Reshaping a minibinder against a YbjN domain protein

The surface this binder covers is a stretch of beta strands and flanking loops on a YbjN domain-containing protein from Micrococcales, with hydrophobic side chains in the middle and charged ones around the rim. The binder is a helical miniprotein of 72 residues. All structures and outcomes here are model predictions, and none comes from an experiment.

Target sequence: MAASDHAPPDPADDAAGSEPALSDEVVTVDRDRLKAWLREHDQKFFVSDDSHLGGLWNGHVFTVALAGANEVLQIRAQWNRRITIERRPELMDFINARHARTLWPKCFLLVHDDGTMRFCAESATPLREGLSEHQLGRAIRAAITTALAVFAELDDRYPDPALQAPGGLA

Starting binder: SFEKYENLMFRWLQLAQDNPVLAQKIFEAFWEYDDAEKSGDKKKIEQFKKDLEKLKKELIKISPEDKDKINQ

Backbone model:
């Protein structure tokens, strides 16, 4: 049973011809449009102190931001477990191998002063004149789906005994 | 309404950032309240108030120094 109460958007939604006709018109992407997209697709979200959007997909925190003076749609996710610094060499090898064979997501490690790290996955989509509804949906779904795939690989690689100790160090 | 709880939800998610199980519970509880308020489901609204108190206790347990922030 795969159940998360908050299921990610289905990547197949872009491929099906069964949806009502979507506008092919390229429209500016702003925060209100992102909120509307999330609500229209039954995705729960939060708003941070700095007015960026975010969500929890499969227990992982995502931030959805308009970066570079609204020129880039940046979707960054953080694996939901802390990692000991001792795993840095093996995780760098993992990241380098993935970057050699796939475009998304860009993976990196955030190192903290307390000797722990977070594994992050990020996707960036240029916005220039904006995106059509198909482009916007594809960008958001691909960002979420590819990040969740990486995090599933991490879960397999570092099985979590956390049913007994939630938030356990990897 | 959901808007009056939006800031509270974010503050609690920040406090629970190292506890993904608790973070998910918080996220789901506030959105379930939004659904219940829109549908007028008084039983679920009352359940949310109980869930909120339970979540407060879990948050205070993991972050006792933030008790005042949690109780706002």
């Amino acid at each position: 049973m795969a159940a998360s109460d908050h299921a990610p958007p289905d990547p197949a939604d872009d491929a099906a011809g069964s949806e009502p006709a979507l506008s092919d018109e390229v429209v500016t992407v702003d925060r209100d449009r992102l909120k509307a997209w999330l609500r229209e697709h039954d995705q729960k979200f939060f708003v941070s102190d700095d007015s960026h959007l975010g969500g929890l997909w499969n227990g992982h925190v995502f931030t959805v931001a308009l970066a570079g003076a609204n020129e880039v749609l940046q979707i960054r996710a953080q694996w939901n477990r802390r990692i000991t610094i001792e795993r840095r060499p093996e995780l760098m090898d993992f990241i380098n191998a993935r970057h050699a064979r796939t475009l998304w997501p860009k993976c990196f490690l955030l190192v903290h002063d307390d000797g722990t790290m977070r594994f992050c996955a990020e996707s960036a989509t240029p916005l220039r004149e904006g995106l059509s509804e198909h482009q916007l949906g594809r960008a958001i779904r691909a960002a979420i789906t590819t990040a969740l795939a990486v995090f599933a690989e991490l879960d397999d690689r570092y099985p979590d005994p956390a049913l007994q100790a939630p938030g356990g160090l990897a | 309404s959901f808007e009056k709880y939006e800031n509270l939800m974010f503050r609690w998610l920040q406090l629970a950032q190292d506890n993904p199980v608790l973070a998910q519970k918080i996220f789901e509880a506030f959105w379930e309240y939004d659904d219940a308020e829109k549908s007028g489901d008084k039983k679920k609204i009352e359940q949310f108030k109980k869930d909120l108190e339970k979540l407060k206790k879990e948050l205070i347990k993991i972050s006792p120094e933030d008790k005042d922030k949690i109780n706002q």

At the start, the binder's first helix lays Met9, Phe10 and Leu13 against target Phe46, with Glu6 beside target Val47. In the second helix, Phe27 and Trp31 cover target Lys44 and Phe45, while Asp18, in the connecting loop, forms salt bridges with target Arg82 and Arg118. Each mutant is made from the best design so far, called the incumbent, and is compared with it.

1. With aspartate in place of Glu6, the predicted affinity of the binder drops steeply. The glutamate rests against target Val47, whereas the mutant cannot be placed reliably on the target. Aspartate keeps the charge but is one carbon shorter, so reach may matter in this version of the interface.

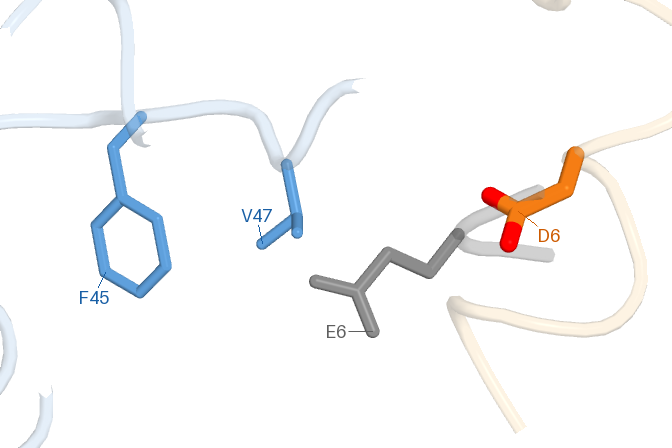
Aspartate (orange) in place of Glu6 (gray), with the mutant laid onto the earlier pose and target Phe45 and Val47 in blue. These views use one predicted model apiece and draw its polar contacts as dashes; the text counts only contacts that most of the models share.

2. What glutamine in place of Glu28 does to modelled binding is reduce it greatly. The glutamate, on the second helix, touches target Asp5, and the mutant has no dependable bound arrangement. Removing one of two neighbouring negative charges would ordinarily help, so this contact does not explain the loss.

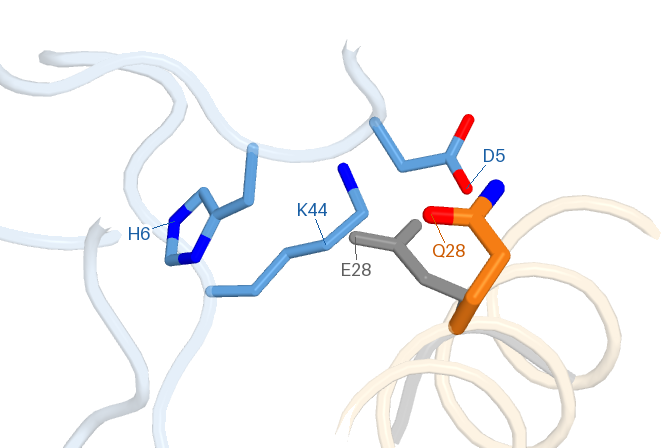
Glutamine in place of Glu28, with target Asp5, His6 and Lys44.

3. When isoleucine goes in place of Glu6, the hold on the target is expected to weaken sharply. A hydrophobic side chain looks like a natural partner for target Val47, yet no convincing complex emerges. Like aspartate, isoleucine is shorter than glutamate, which again suggests that the starting design depends on reach here.

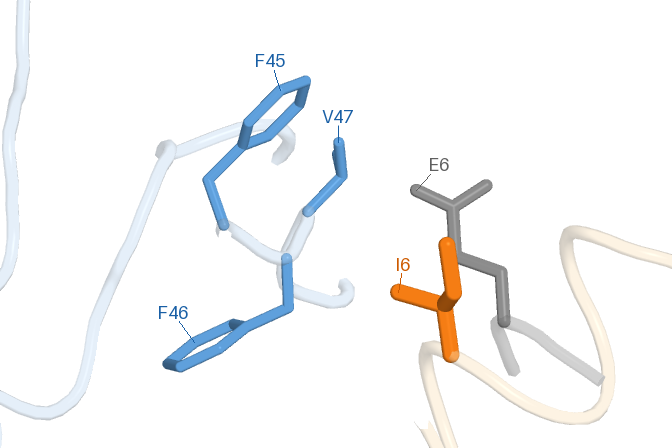
Isoleucine in place of Glu6, with target Phe45, Phe46 and Val47.

4. The mutant with tyrosine in place of Trp31 behaves as a poorer binder in the prediction. Tryptophan lies against target Lys44 and Phe45 and hydrogen bonds to the Phe45 backbone; with tyrosine, the binder's placement is uncertain. The smaller ring probably cannot cover this loop as the indole does.

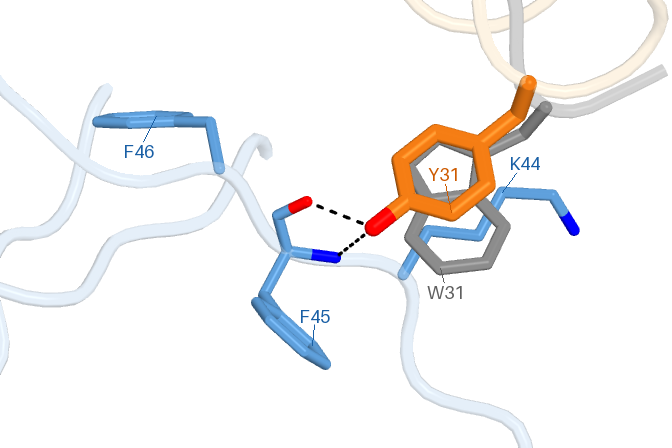
Tyrosine in place of Trp31, with target Lys44, Phe45 and Phe46.

5. Alanine in place of Ile62, set against the incumbent, is computed to be better. This position on the third helix makes no lasting target contact with either side chain, and binder Glu6 loosens from target Val47. The contacts do not account for the gain, though an effect on the binder's own fold is possible. Ala62 is carried forward.

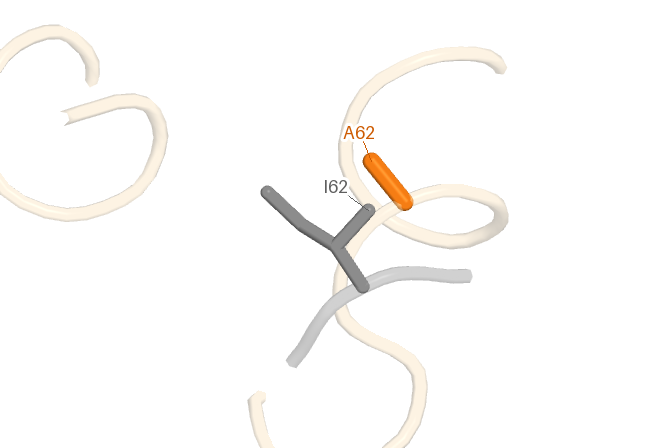
Alanine in place of Ile62, with no target residue near enough to draw.

6. With tyrosine in place of Leu15, predicted affinity moves downward. Neither residue, on the first helix, steadily touches the target. Elsewhere, binder Glu6 regains target Val47 and binder Asn7 gains a hydrogen bond to target Asp49, so added contacts need not mean a better design. The cause is unclear, and Leu15 stays.

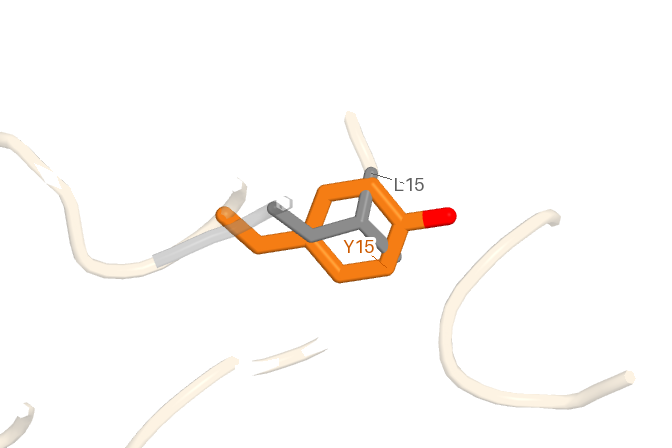
Tyrosine in place of Leu15, with no target residue near enough to draw.

7. What aspartate in place of Glu6 does to computed binding, now alongside Ala62, is reduce it severely. Aspartate settles against target Val47, which the glutamate only grazes, but the binder shifts: its Phe10 leaves Val47 and its Gln17 hydrogen bonds to target Gln78. The rearrangement may cost more than the new contacts return.

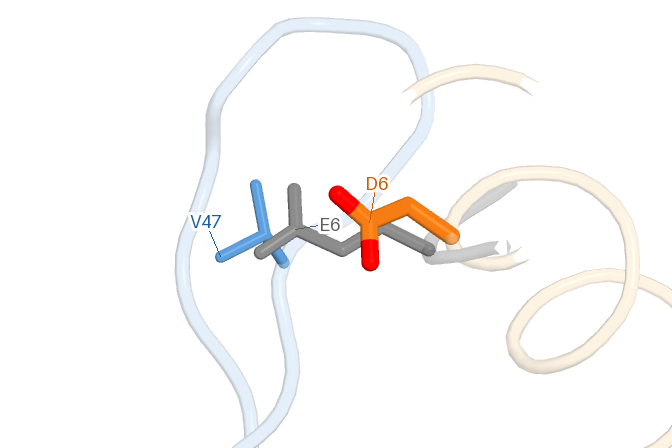
Aspartate in place of Glu6 beside target Val47, with the old binder laid onto the new pose.

8. When glycine goes in place of Met9, binding is predicted to weaken drastically. Methionine leans on the ring of target Phe46, and without it no trustworthy pose is found. Glycine removes the side chain and tends to loosen a helix, and this incumbent apparently has no way to compensate.

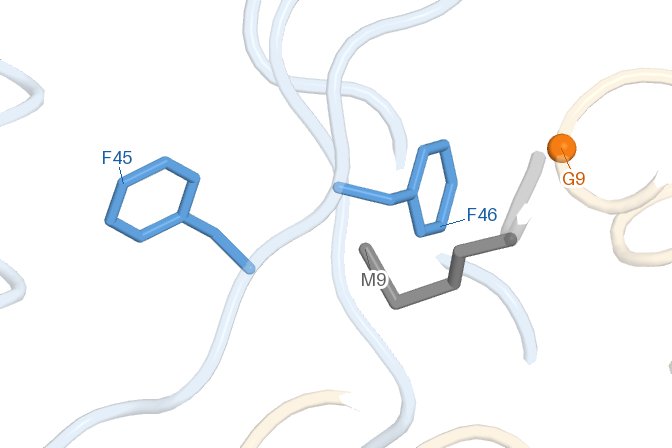
Glycine in place of Met9, with the mutant laid onto the earlier pose beside target Phe45 and Phe46.

9. The mutant with arginine in place of Glu28 is modelled as a badly compromised binder. Glutamate sits near the like charge of target Asp5, so a positive residue might seem ideal, but the mutant finds no reliable seat. As with glutamine, local charge fails to explain the result; Glu28 may serve the binder's own structure.

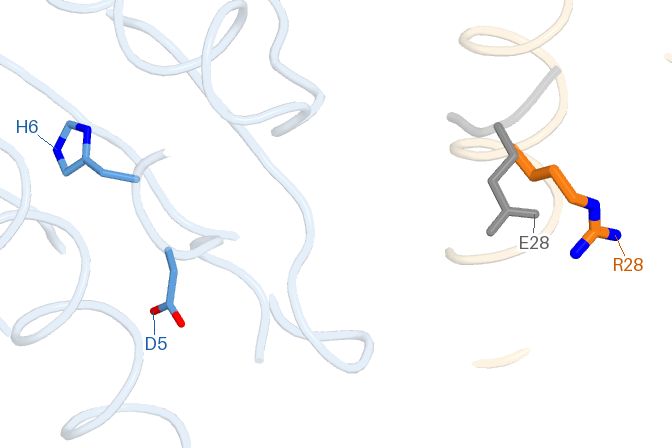
Arginine in place of Glu28, with target Asp5 and His6.

10. Arginine in place of Trp31, compared with the incumbent, is predicted to be far worse. The tryptophan here touches target Arg39, Lys44 and Phe45 and keeps its backbone hydrogen bond, while the mutant's position is unresolved. Losing the broad ring and bringing positive charge toward two basic residues are both plausible penalties.

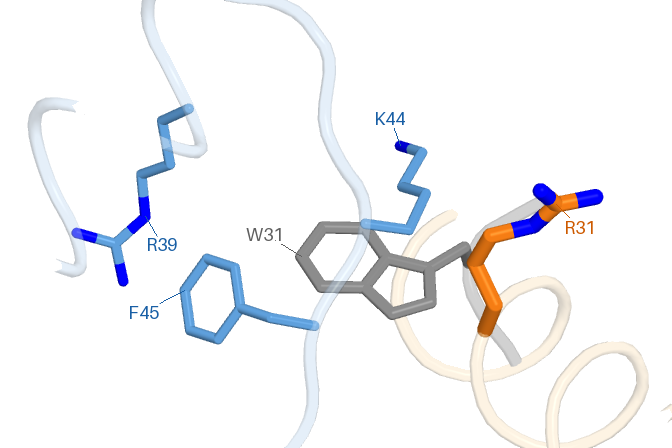
Arginine in place of Trp31, with target Arg39, Lys44 and Phe45.

11. With methionine in place of Gln14, predicted affinity moves upward. Glutamine, on the first helix, only brushes target Asp49, whereas methionine meets Val61 on a target strand, probably adding a hydrophobic anchor. The binder shifts, bringing its Glu6, Gln17 and Pro20 against target Val47, Arg118 and Gly59, respectively. Met14 joins Ala62 in the incumbent.

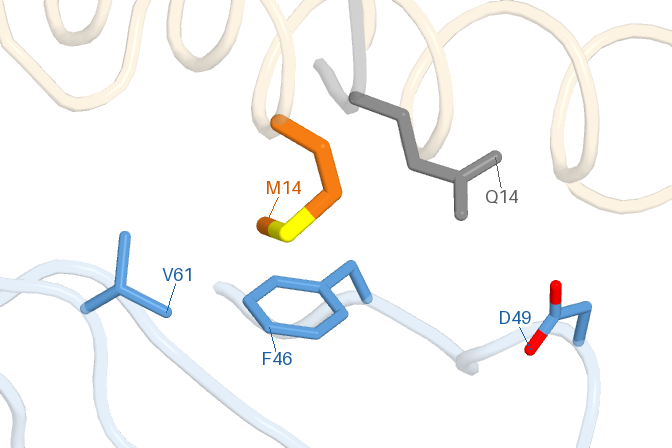
Methionine in place of Gln14, with target Phe46, Asp49 and Val61.

12. What aspartate in place of Glu6 does to modelled binding, with Met14 present, is essentially nothing. The shorter side chain keeps only a faint contact with target Val47. This swap is very costly in both earlier backgrounds, so Met14 seems to make the interface less reliant on position 6. The incumbent keeps Glu6.

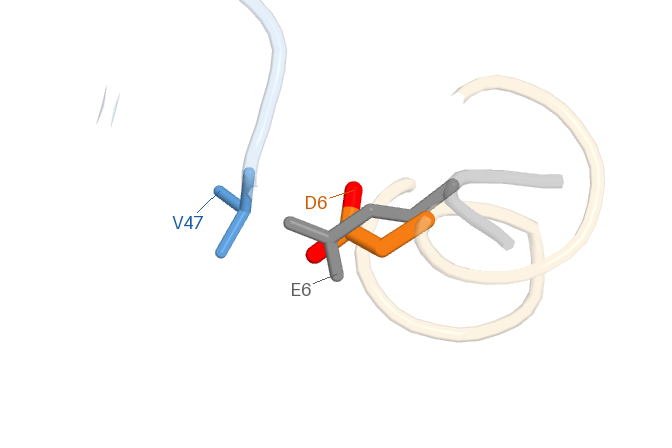
Aspartate in place of Glu6, with target Val47.

13. When phenylalanine goes in place of Lys61, binding is expected to stay about the same. Neither side chain, on the third helix, has a persistent contact with the target, which is probably why so large a change in chemistry matters so little. The swap is not kept.

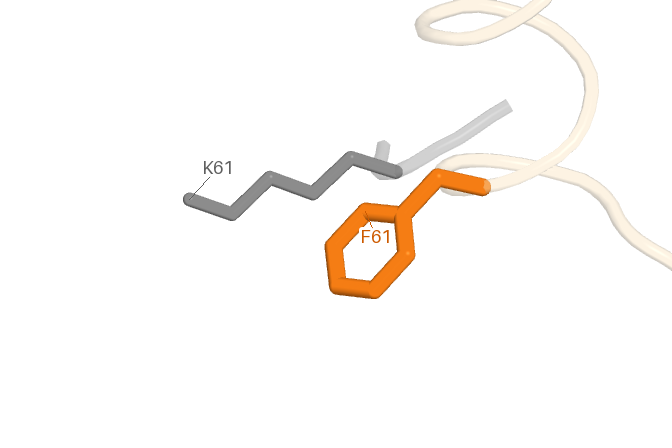
Phenylalanine in place of Lys61, with no target residue near enough to draw.

14. The mutant with glycine in place of Met9, now alongside Met14, behaves as an improved binder in the prediction. Glycine hardly reaches target Phe46, but the binder shifts so that its Phe2 and Glu6 meet that ring, and Glu6 hydrogen bonds to the backbone of target Val47. In exchange, binder Phe10 leaves target Asp49, Gln17 leaves target Arg118, and Trp31 loses its hydrogen bond to target Phe45. Only Met14 distinguishes this mutant from the eighth, so its anchoring may let the helix resettle. Gly9 is carried forward.

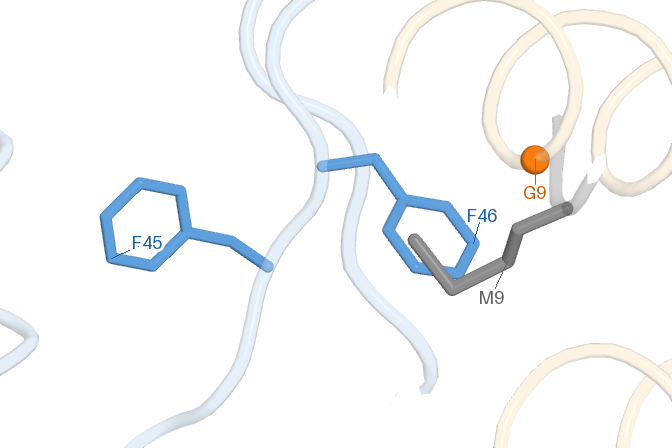
Glycine in place of Met9, with target Phe45 and Phe46.

15. Isoleucine in place of Phe10, set against the incumbent, is computed to be worse. The ring spans target Phe46, Ser48, His52, Leu53, Gly54 and Thr63, of which isoleucine retains only Phe46 and Thr63. The binder shifts, its Phe2 and Glu6 leave Phe46, and Glu6 trades its hydrogen bond to target Val47 for a place beside the like-charged Asp49. A new backbone hydrogen bond between binder Asn7 and target Ser48 apparently cannot make up for this.

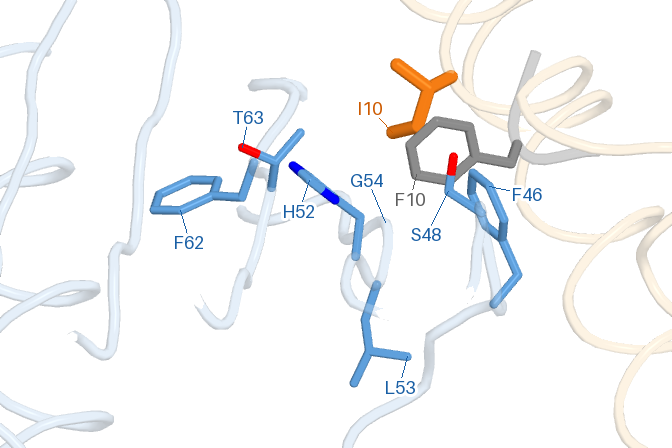
Isoleucine in place of Phe10, with target residues including Phe46, Ser48, His52, Leu53, Gly54 and Thr63.

The best design overall is the fourteenth mutant, with glycine in place of Met9, methionine in place of Gln14 and alanine in place of Ile62. It is predicted to be far better than the start, and its interface is modelled with confidence.

Final binder: SFEKYENLGFRWLMLAQDNPVLAQKIFEAFWEYDDAEKSGDKKKIEQFKKDLEKLKKELIKASPEDKDKINQ

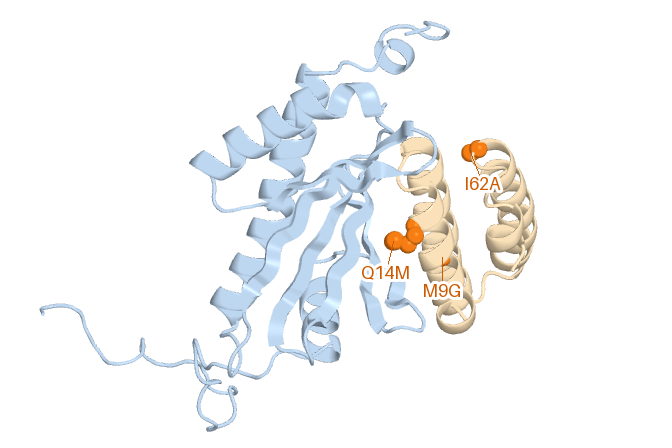
The final complex, with the target in pale blue, the binder in pale orange and the side chains that differ from the start as orange spheres.

The predictions favor a binder that surrounds target Phe46 with mostly hydrophobic side chains, here Phe2, Phe10, Leu13, Phe27, Phe30 and Trp31. They prefer a broad aromatic ring at binder position 10 to span the strands, tryptophan at 31 against target Lys44 and Phe45, and methionine at 14 to reach target Val61 and Thr63. At the rim, binder Glu6 hydrogen bonds to the backbone of target Val47, Asn7 bonds to target Asp49, and Asp18 pairs with target Arg82 and Arg118, although no swap tests Asn7 or Asp18. Alanine at 62 and glutamate at 28 are favored for reasons the contacts do not show.

The predictions argue against a smaller side chain at 10 or 31, arginine at 28 or 31, glutamine at 28 and tyrosine at 15. Trimming positions 6 and 9 depends on context: both swaps are very costly without Met14, but with it aspartate at 6 is tolerated in the Met9 background, and glycine at 9 is preferred.